An arginine on a strand, with loop residues all around it, marks this site on a bacterial sortilin N-terminal domain-containing protein. The sequence used may be just one domain of that protein, and the binder is a nanobody.

Target: MGGLPTRRTVNGFAVNPENPKVMFAAMRDGLFRSADAGESWKPVAKEIKNMAAVAVNPKQTDEVYAASEDGTLYVSTDGGTTWTERR

Starting nanobody: QVQLVETGGGLVQTGGSLRLSCKASGRIDENYRMGWFRQAPGKERDFVAKISGTGSITTYADSVKGRFTISRDNASNMVYLLMNNLKPEDTAVYYCAARDLTLLPSNPRNPYAYWGQGTQVTVSS

Predicted complex (target, then binder):
């Protein structure tokens, strides 16, 4: 898995049901996105760490949710470019 | 680089039907979500319908559900919007738009990177 921290647990994983090449991984190091079915990964959600979970809304796949270990919820509505904290 | 051209607009009476077409230059494959949007005079651009790259997932605005049908033919690089039971409030310029889902959008307020010039639909009372 290119671009993920190799000695860290993947805490959460989601696939975009509209395009399964697009995937997200939640890790203590942050949130990561693949556009090639997991062959390479890039960080997203700048400055958000300790991620415990990630999910894609199957009815609105630009809507991606991520949760930190402390329970803070973050939402993207643009497919992962920008993220805002939600309660 | 994708160019999009809409056709099929026109003047139609309330209750009538129109079929809009959007031809893409180059290949629009399974990575591209395609959509239709519309803008009435003096209003913001509104979402109408979108279709996944394979055509298997479609989504509609509540105001058009049951009346409009989006479809696509990837072999011919075409996207369609069949509009039935048209109402005066459907009057707008209709735009076709394309988004490559493998790319993160550079403009978070507008994730579709490619837009057509629009085609006018006018629904008379």
């Amino acid at each position: 898995m290119g671009g993920l921290p190799t000695r860290r647990t993947v805490n959460g994983f989601a696939v975009n049901p509209e395009n399964p090449k697009v995937m997200f991984a939640a890790m203590r190091d942050g949130l990561f996105r693949s556009a090639d079915a997991g062959e390479s990964w890039k960080p997203v959600a700048k400055e958000i760490k300790n991620m415990a979970a990630v999910a894609v809304n199957p009815k609105q796949t630009d809507e991606v949710y991520a949760a930190s270990e402390d329970g803070t919820l973050y939402v993207s509505t643009d497919g992962g470019t920008t993220w805002t904290e939600r309660r | 680089q994708v160019q999009l051209v809409e056709t099929g607009g026109g003047l139609v009476q309330t209750g009538g039907s129109l079929r809009l077409s959007c031809k893409a230059s180059g290949r629009i494959d399974e990575n591209y979500r395609m959509g239709w949007f519309r803008q009435a005079p003096g209003k913001e651009r509104d979402f109408v319908a979108k279709i996944s790259g394979t055509g298997s997932i479609t989504t509609y605005a509540d105001s058009v559900k049951g009346r409009f049908t989006i479809s696509r033919d990837n072999a011919s690089n075409m996207v369609y919007l069949l509009m039935n039971n048209l109402k005066p409030e459907d009057t707008a310029v209709y735009y076709c738009a394309a988004r490559d889902l493998t790319l993160l959008p550079s403009n978070p307020r507008n994730p579709y990177a490619y837009w057509g010039q629009g085609t006018q639909v006018t629904v008379s009372s």

The structures and binding outcomes here are all computed, with no affinity measurements behind them. Nanobody numbering is sequential rather than by an antibody scheme, and both chains happen to have an Arg33. Each step makes one replacement in the parent, the best design up to that point.

Step 1 is p.Leu104Phe in CDR3, where the leucine rests against target Arg33 and Gly80. The replacement is predicted to weaken binding. The variant has no dependable docking geometry, so its contacts can't be read, but a broad, rigid ring may fit this spot less well than leucine.

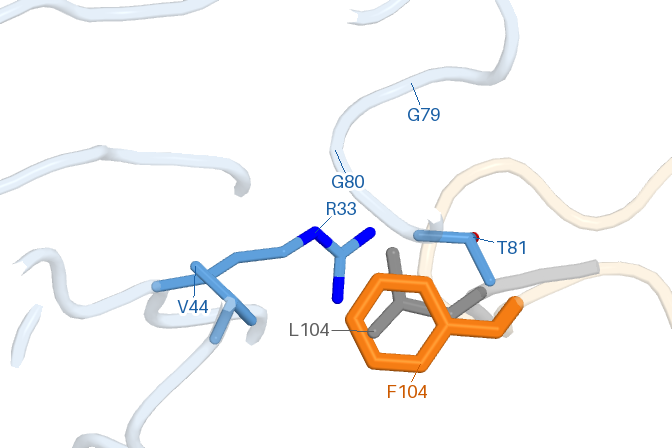
The p.Leu104Phe site near target Arg33, Gly80 and Thr81, with the old side chain gray, the new one orange and target residues blue. These views use one predicted model apiece and draw its polar contacts as dashes; the description keeps to bonds found in a majority of the models.

Step 2, p.Thr102Tyr, changes a CDR3 residue whose backbone hydrogen-bonds to target Arg33. Predicted binding weakens sharply, and the model can't place the nanobody with confidence. Tyrosine has the same backbone atoms to offer, so the side chain probably affects how the loop sits.

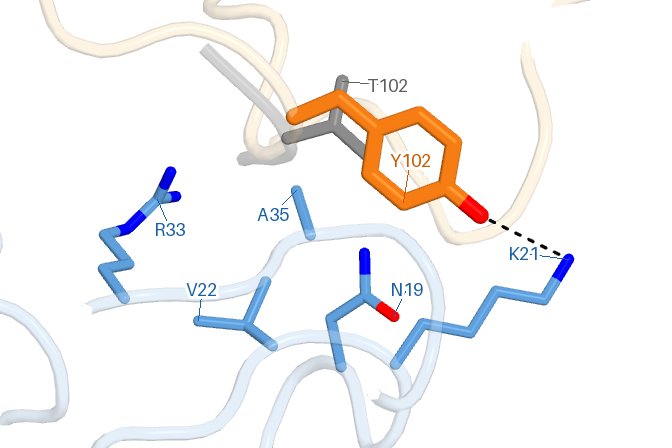
A close-up of p.Thr102Tyr with target Asn19, Val22 and Arg33.

In step 3, p.Leu104Asn replaces the leucine lying on target Arg33 and Gly80. This is predicted to weaken binding greatly, and no reliable pose emerges. Asparagine is roughly leucine-shaped but polar, which suggests that nonpolar surface matters here.

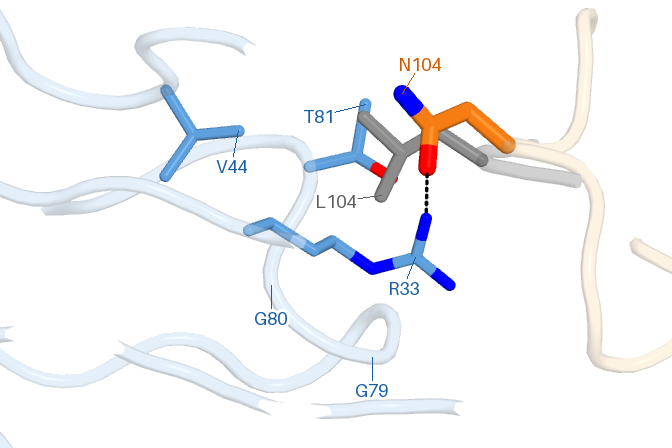
The p.Leu104Asn replacement beside target Arg33, Gly79 and Gly80.

Step 4 makes p.Arg33Glu in the nanobody's CDR1. This arginine packs against target Glu18, forms salt bridges with Glu18 and Asp62, and hydrogen-bonds to Thr61. Binding is predicted to be much weaker. The docking is uncertain, but putting a carboxylate beside two others would plausibly turn attraction into repulsion.

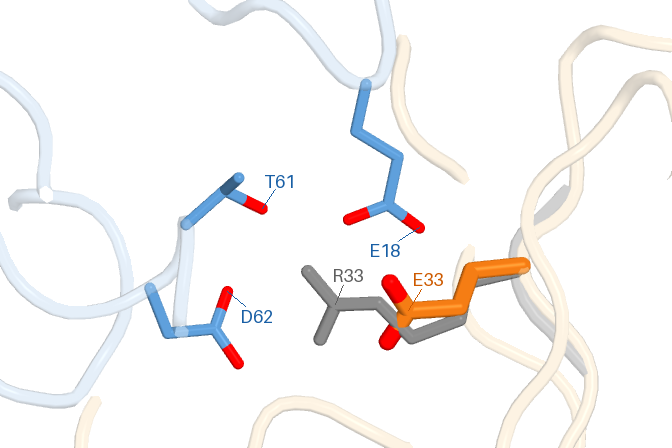
Nanobody p.Arg33Glu overlaid on the parent's pose, with target Glu18, Thr61 and Asp62.

Step 5 is p.Pro105Thr in CDR3. The proline lies against target Asp78 and makes a backbone hydrogen bond to target Thr81. The replacement is predicted to strengthen binding, and the variant becomes the parent. Threonine keeps the hydrogen bond but not the packing, while nanobody Ile57 gains contact with target Glu18. Removing the proline ring may let the nanobody settle differently, though the contacts don't clearly explain the gain.

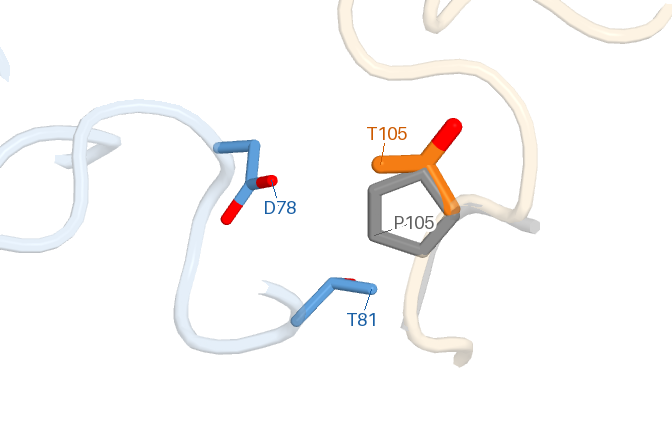
The p.Pro105Thr site with target Asp78 and Thr81.

Step 6, p.Pro111Leu, alters a CDR3 proline that has no consistent contact with the target. Predicted binding strengthens, so the leucine is carried forward with Thr105. It reaches target Asp62 and Asp78, and Thr105 now packs against Asp78 too, although Ile57 loses its packing with target Glu18. The longer side chain probably fills unused space beside the aspartates.

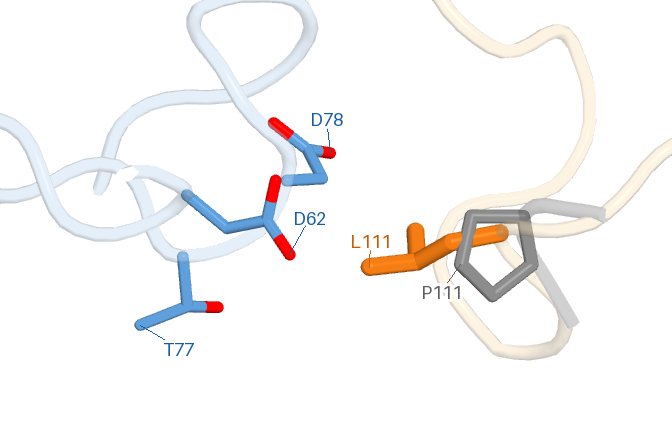
A view of p.Pro111Leu with target Asp62, Thr77 and Asp78.

Step 7 puts p.Arg33Ser into the nanobody, replacing the arginine that pairs with target Glu18 and Asp62 and hydrogen-bonds to Thr61. It is predicted to weaken binding severely and yields no trustworthy pose. Serine brings no negative charge, so repulsion can't be the whole story for the earlier glutamate. Both variants likely suffer from losing a long, positive side chain.

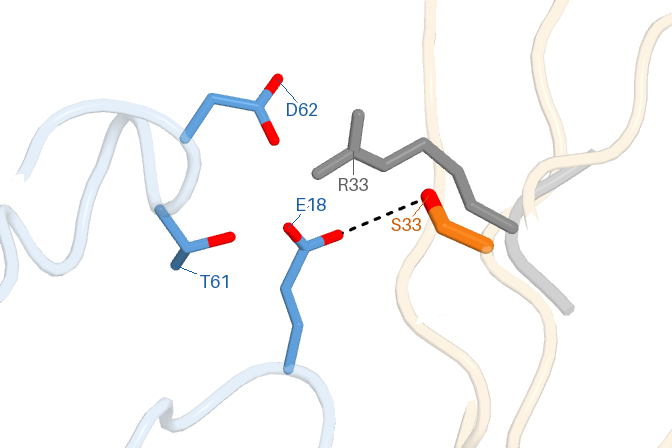
Nanobody p.Arg33Ser with target Glu18, Thr61 and Asp62.

In step 8, p.Arg99Pro replaces a CDR3 arginine that forms a salt bridge with target Asp62. The prediction is for far weaker binding, with the nanobody's placement unresolved. Proline can't supply the charge, and its ring may also distort the base of the loop.

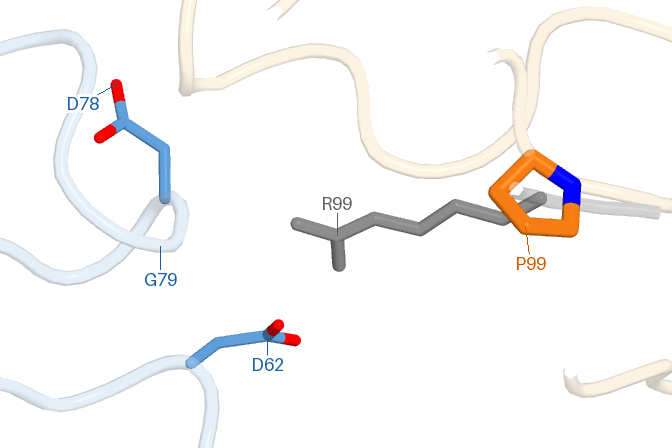
The p.Arg99Pro variant superposed on the parent's pose, near target Asp62, Asp78 and Gly79.

Step 9 is p.Ile57Arg in CDR2, where the isoleucine only grazes target Pro17 and Glu18. This is predicted to strengthen binding, and Arg57 joins Thr105 and Leu111 in the parent. The arginine packs against both residues and hydrogen-bonds to the backbone of target Pro58. Its length apparently lets it lie along one loop while its polar tip reaches another.

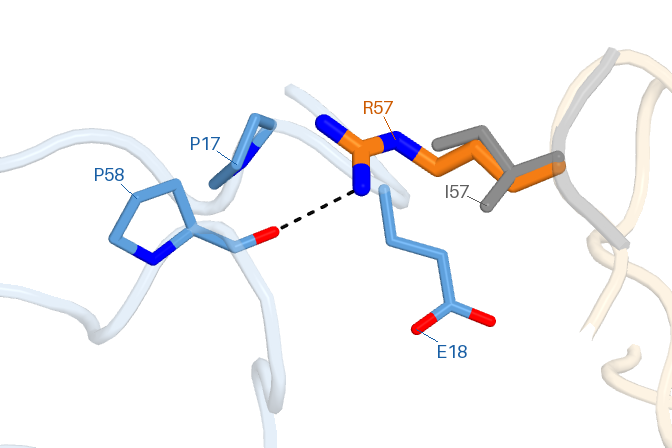
A close-up of p.Ile57Arg with target Pro17, Glu18 and Pro58.

Step 10 tries p.Leu104Ile, at a leucine that now touches target Thr81 as well as Arg33 and Gly80. Predicted binding weakens a great deal, and no convincing complex forms in the model. Isoleucine has the same size and similar hydrophobicity but branches closer to the backbone, so shape seems to count as well.

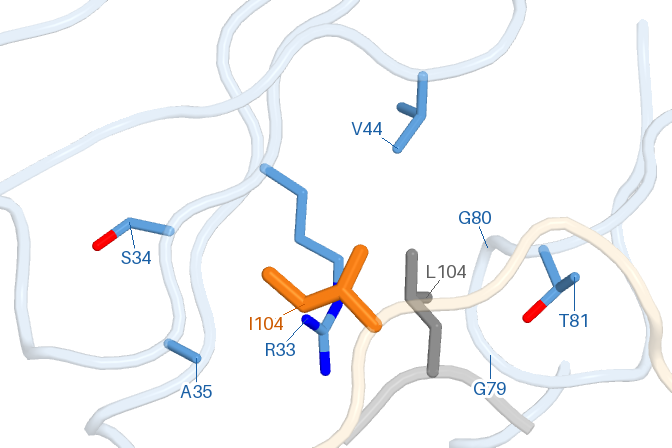
The p.Leu104Ile variant laid over the parent's pose, with target Arg33, Gly80 and Thr81.

Step 11, p.Thr102Gly, removes the side chain from a residue whose backbone bonds to target Arg33. Much weaker binding is predicted, without a pose firm enough to interpret. Taken with the tyrosine result, this suggests that threonine's compact, branched side chain helps hold the loop in shape, with glycine too flexible and tyrosine too bulky.

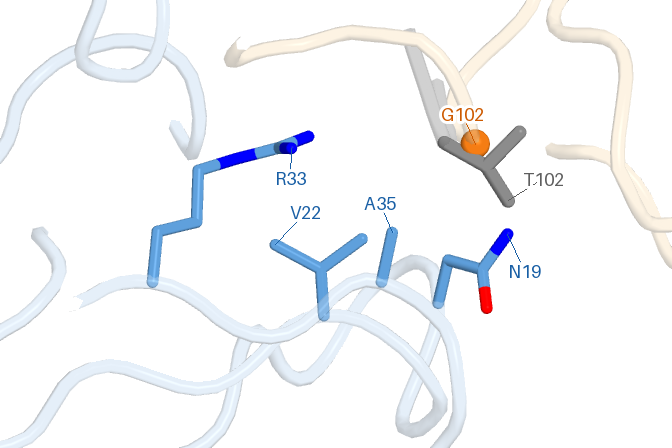
An overlay of p.Thr102Gly on the parent's pose, showing target Asn19, Val22 and Arg33.

Step 12 is p.Arg99His. In this parent the arginine pairs with target Asp62 and also hydrogen-bonds to the backbone of target Asp78. The replacement is predicted to weaken binding substantially. Histidine keeps no lasting target contact, and nanobody Thr105 loses its packing against Asp78. Being shorter and mostly neutral, histidine probably lacks the reach and charge that proline also lacks.

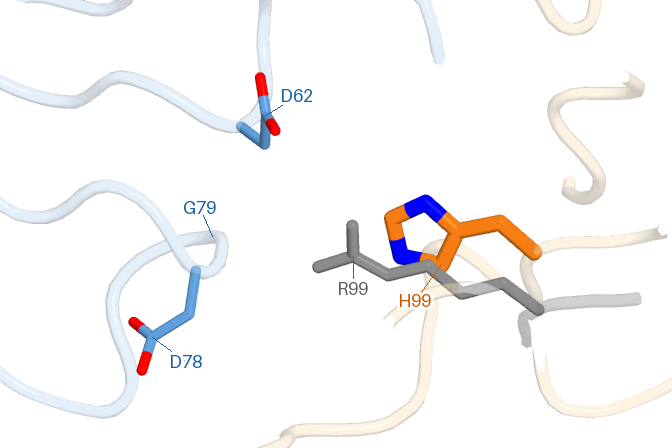
The p.Arg99His site with target Asp62, Asp78 and Gly79.

In step 13, p.Asn31Tyr changes a CDR1 asparagine that hydrogen-bonds to target Asn19 and Lys21. Predicted binding becomes far weaker, and the binding mode is left in doubt. A small amide can donate and accept hydrogen bonds at short range, whereas tyrosine's hydroxyl probably sits too far out to substitute.

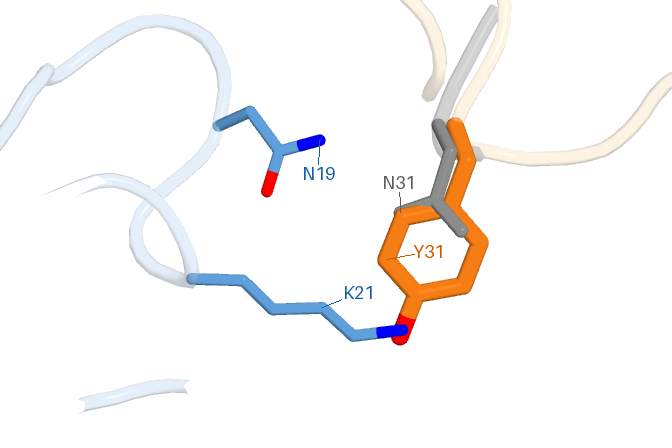
The p.Asn31Tyr variant placed on the parent's pose, beside target Asn19 and Lys21.

Step 14 makes p.Arg57Gln, at the arginine that lies along target Pro17 and Glu18 and bonds to the Pro58 backbone. It is predicted to weaken binding heavily. There is no secure pose to inspect, but glutamine is shorter and uncharged, and either difference could matter next to this acidic loop.

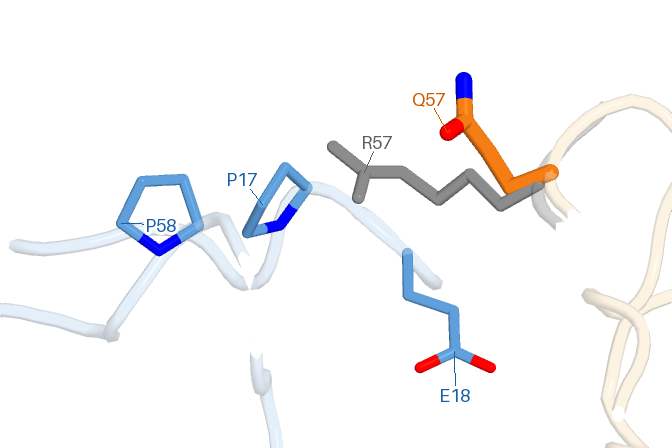
A superposition of p.Arg57Gln on the parent's pose, with target Pro17, Glu18 and Pro58.

Step 15, p.Arg57Lys, replaces the same arginine, with its packing on target Pro17 and Glu18 and its bond to Pro58. Binding is predicted to weaken, though less than with glutamine. Lysine retains the hydrogen bond to the Pro58 backbone but loses the packing. Length and charge therefore seem to do part of the job, with arginine's flat guanidinium group adding contact surface.

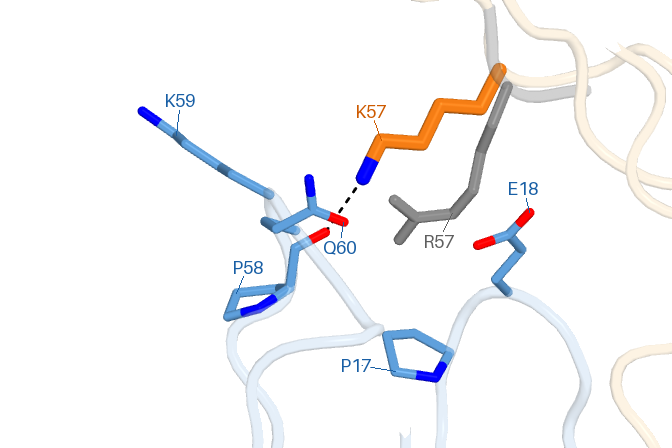
A view of p.Arg57Lys with target Pro17, Glu18 and Pro58.

Step 16 is p.Leu104Tyr, at the leucine seated against target Arg33, Gly80 and Thr81. The model predicts much weaker binding. Tyrosine packs against target Arg33, Lys42 and Thr81 and hydrogen-bonds to the Arg33 backbone, but the Gly80 contact is gone and nanobody Pro108 comes off target Asp78. The ring may push CDR3 out of position, costing more than the new contacts return.

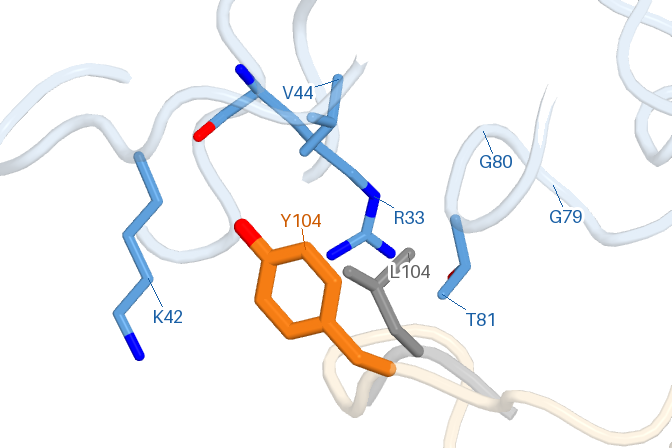
The p.Leu104Tyr replacement among target Arg33, Lys42, Gly80 and Thr81.

Step 17, p.Leu104Val, shortens the side chain that contacts target Arg33, Gly80 and Thr81. This is predicted to weaken binding sharply, and the docking is unreliable. Valine branches early, like isoleucine, and has less reach than leucine, so it probably can't fill the same space.

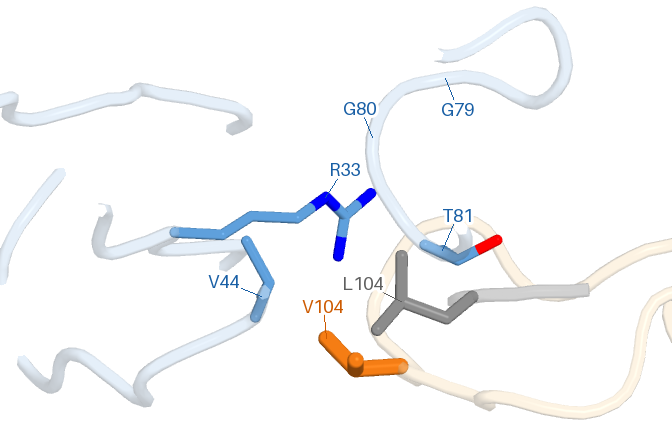
An overlay of p.Leu104Val on the parent's pose, with target Arg33, Gly80 and Thr81.

The best design overall is p.Ile57Arg + p.Pro105Thr + p.Pro111Leu. It is predicted to bind far more strongly than the starting nanobody, and its interface is modelled with confidence.

Final nanobody: QVQLVETGGGLVQTGGSLRLSCKASGRIDENYRMGWFRQAPGKERDFVAKISGTGSRTTYADSVKGRFTISRDNASNMVYLLMNNLKPEDTAVYYCAARDLTLLTSNPRNLYAYWGQGTQVTVSS

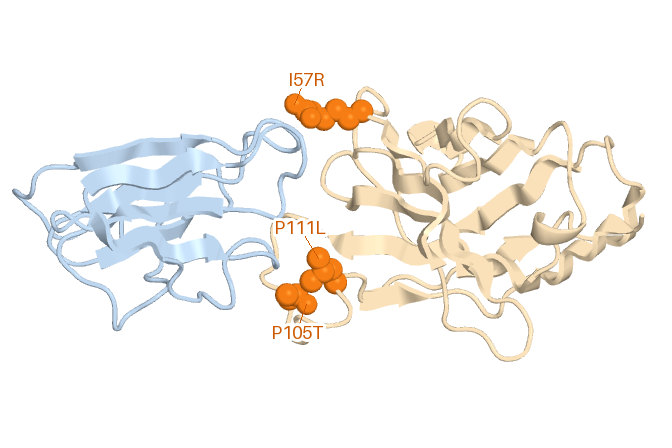
The whole final complex, with the target pale blue, the nanobody pale orange and the side chains that differ from the start as orange spheres.

For the target's acidic patch, the predictions favor long, positive side chains. Nanobody Arg33 bridges target Glu18 and Asp62, Arg99 links Asp62 to the Asp78 backbone, and Arg57 spans Pro17, Glu18 and Pro58. Shorter, neutral or acidic replacements fare poorly where tried, and at position 57 even lysine falls short. Target Asn19 and Lys21 appear to prefer a small polar partner, Asn31, to an aromatic one.

Around target Arg33, the predictions favor a close fit from CDR3. Nanobody Leu101 and Thr102 offer backbone hydrogen bonds, and position 102 does better with threonine than with glycine or tyrosine. Position 104 wants leucine, with the aromatic, polar and beta-branched alternatives tried all predicted to bind more weakly. Beside target Asp78, threonine at 105 and leucine at 111 are favored over proline. More broadly, the predictions favor building out positions that make little contact, such as 57 and 111, while preserving the salt bridges and the fit around the target's arginine.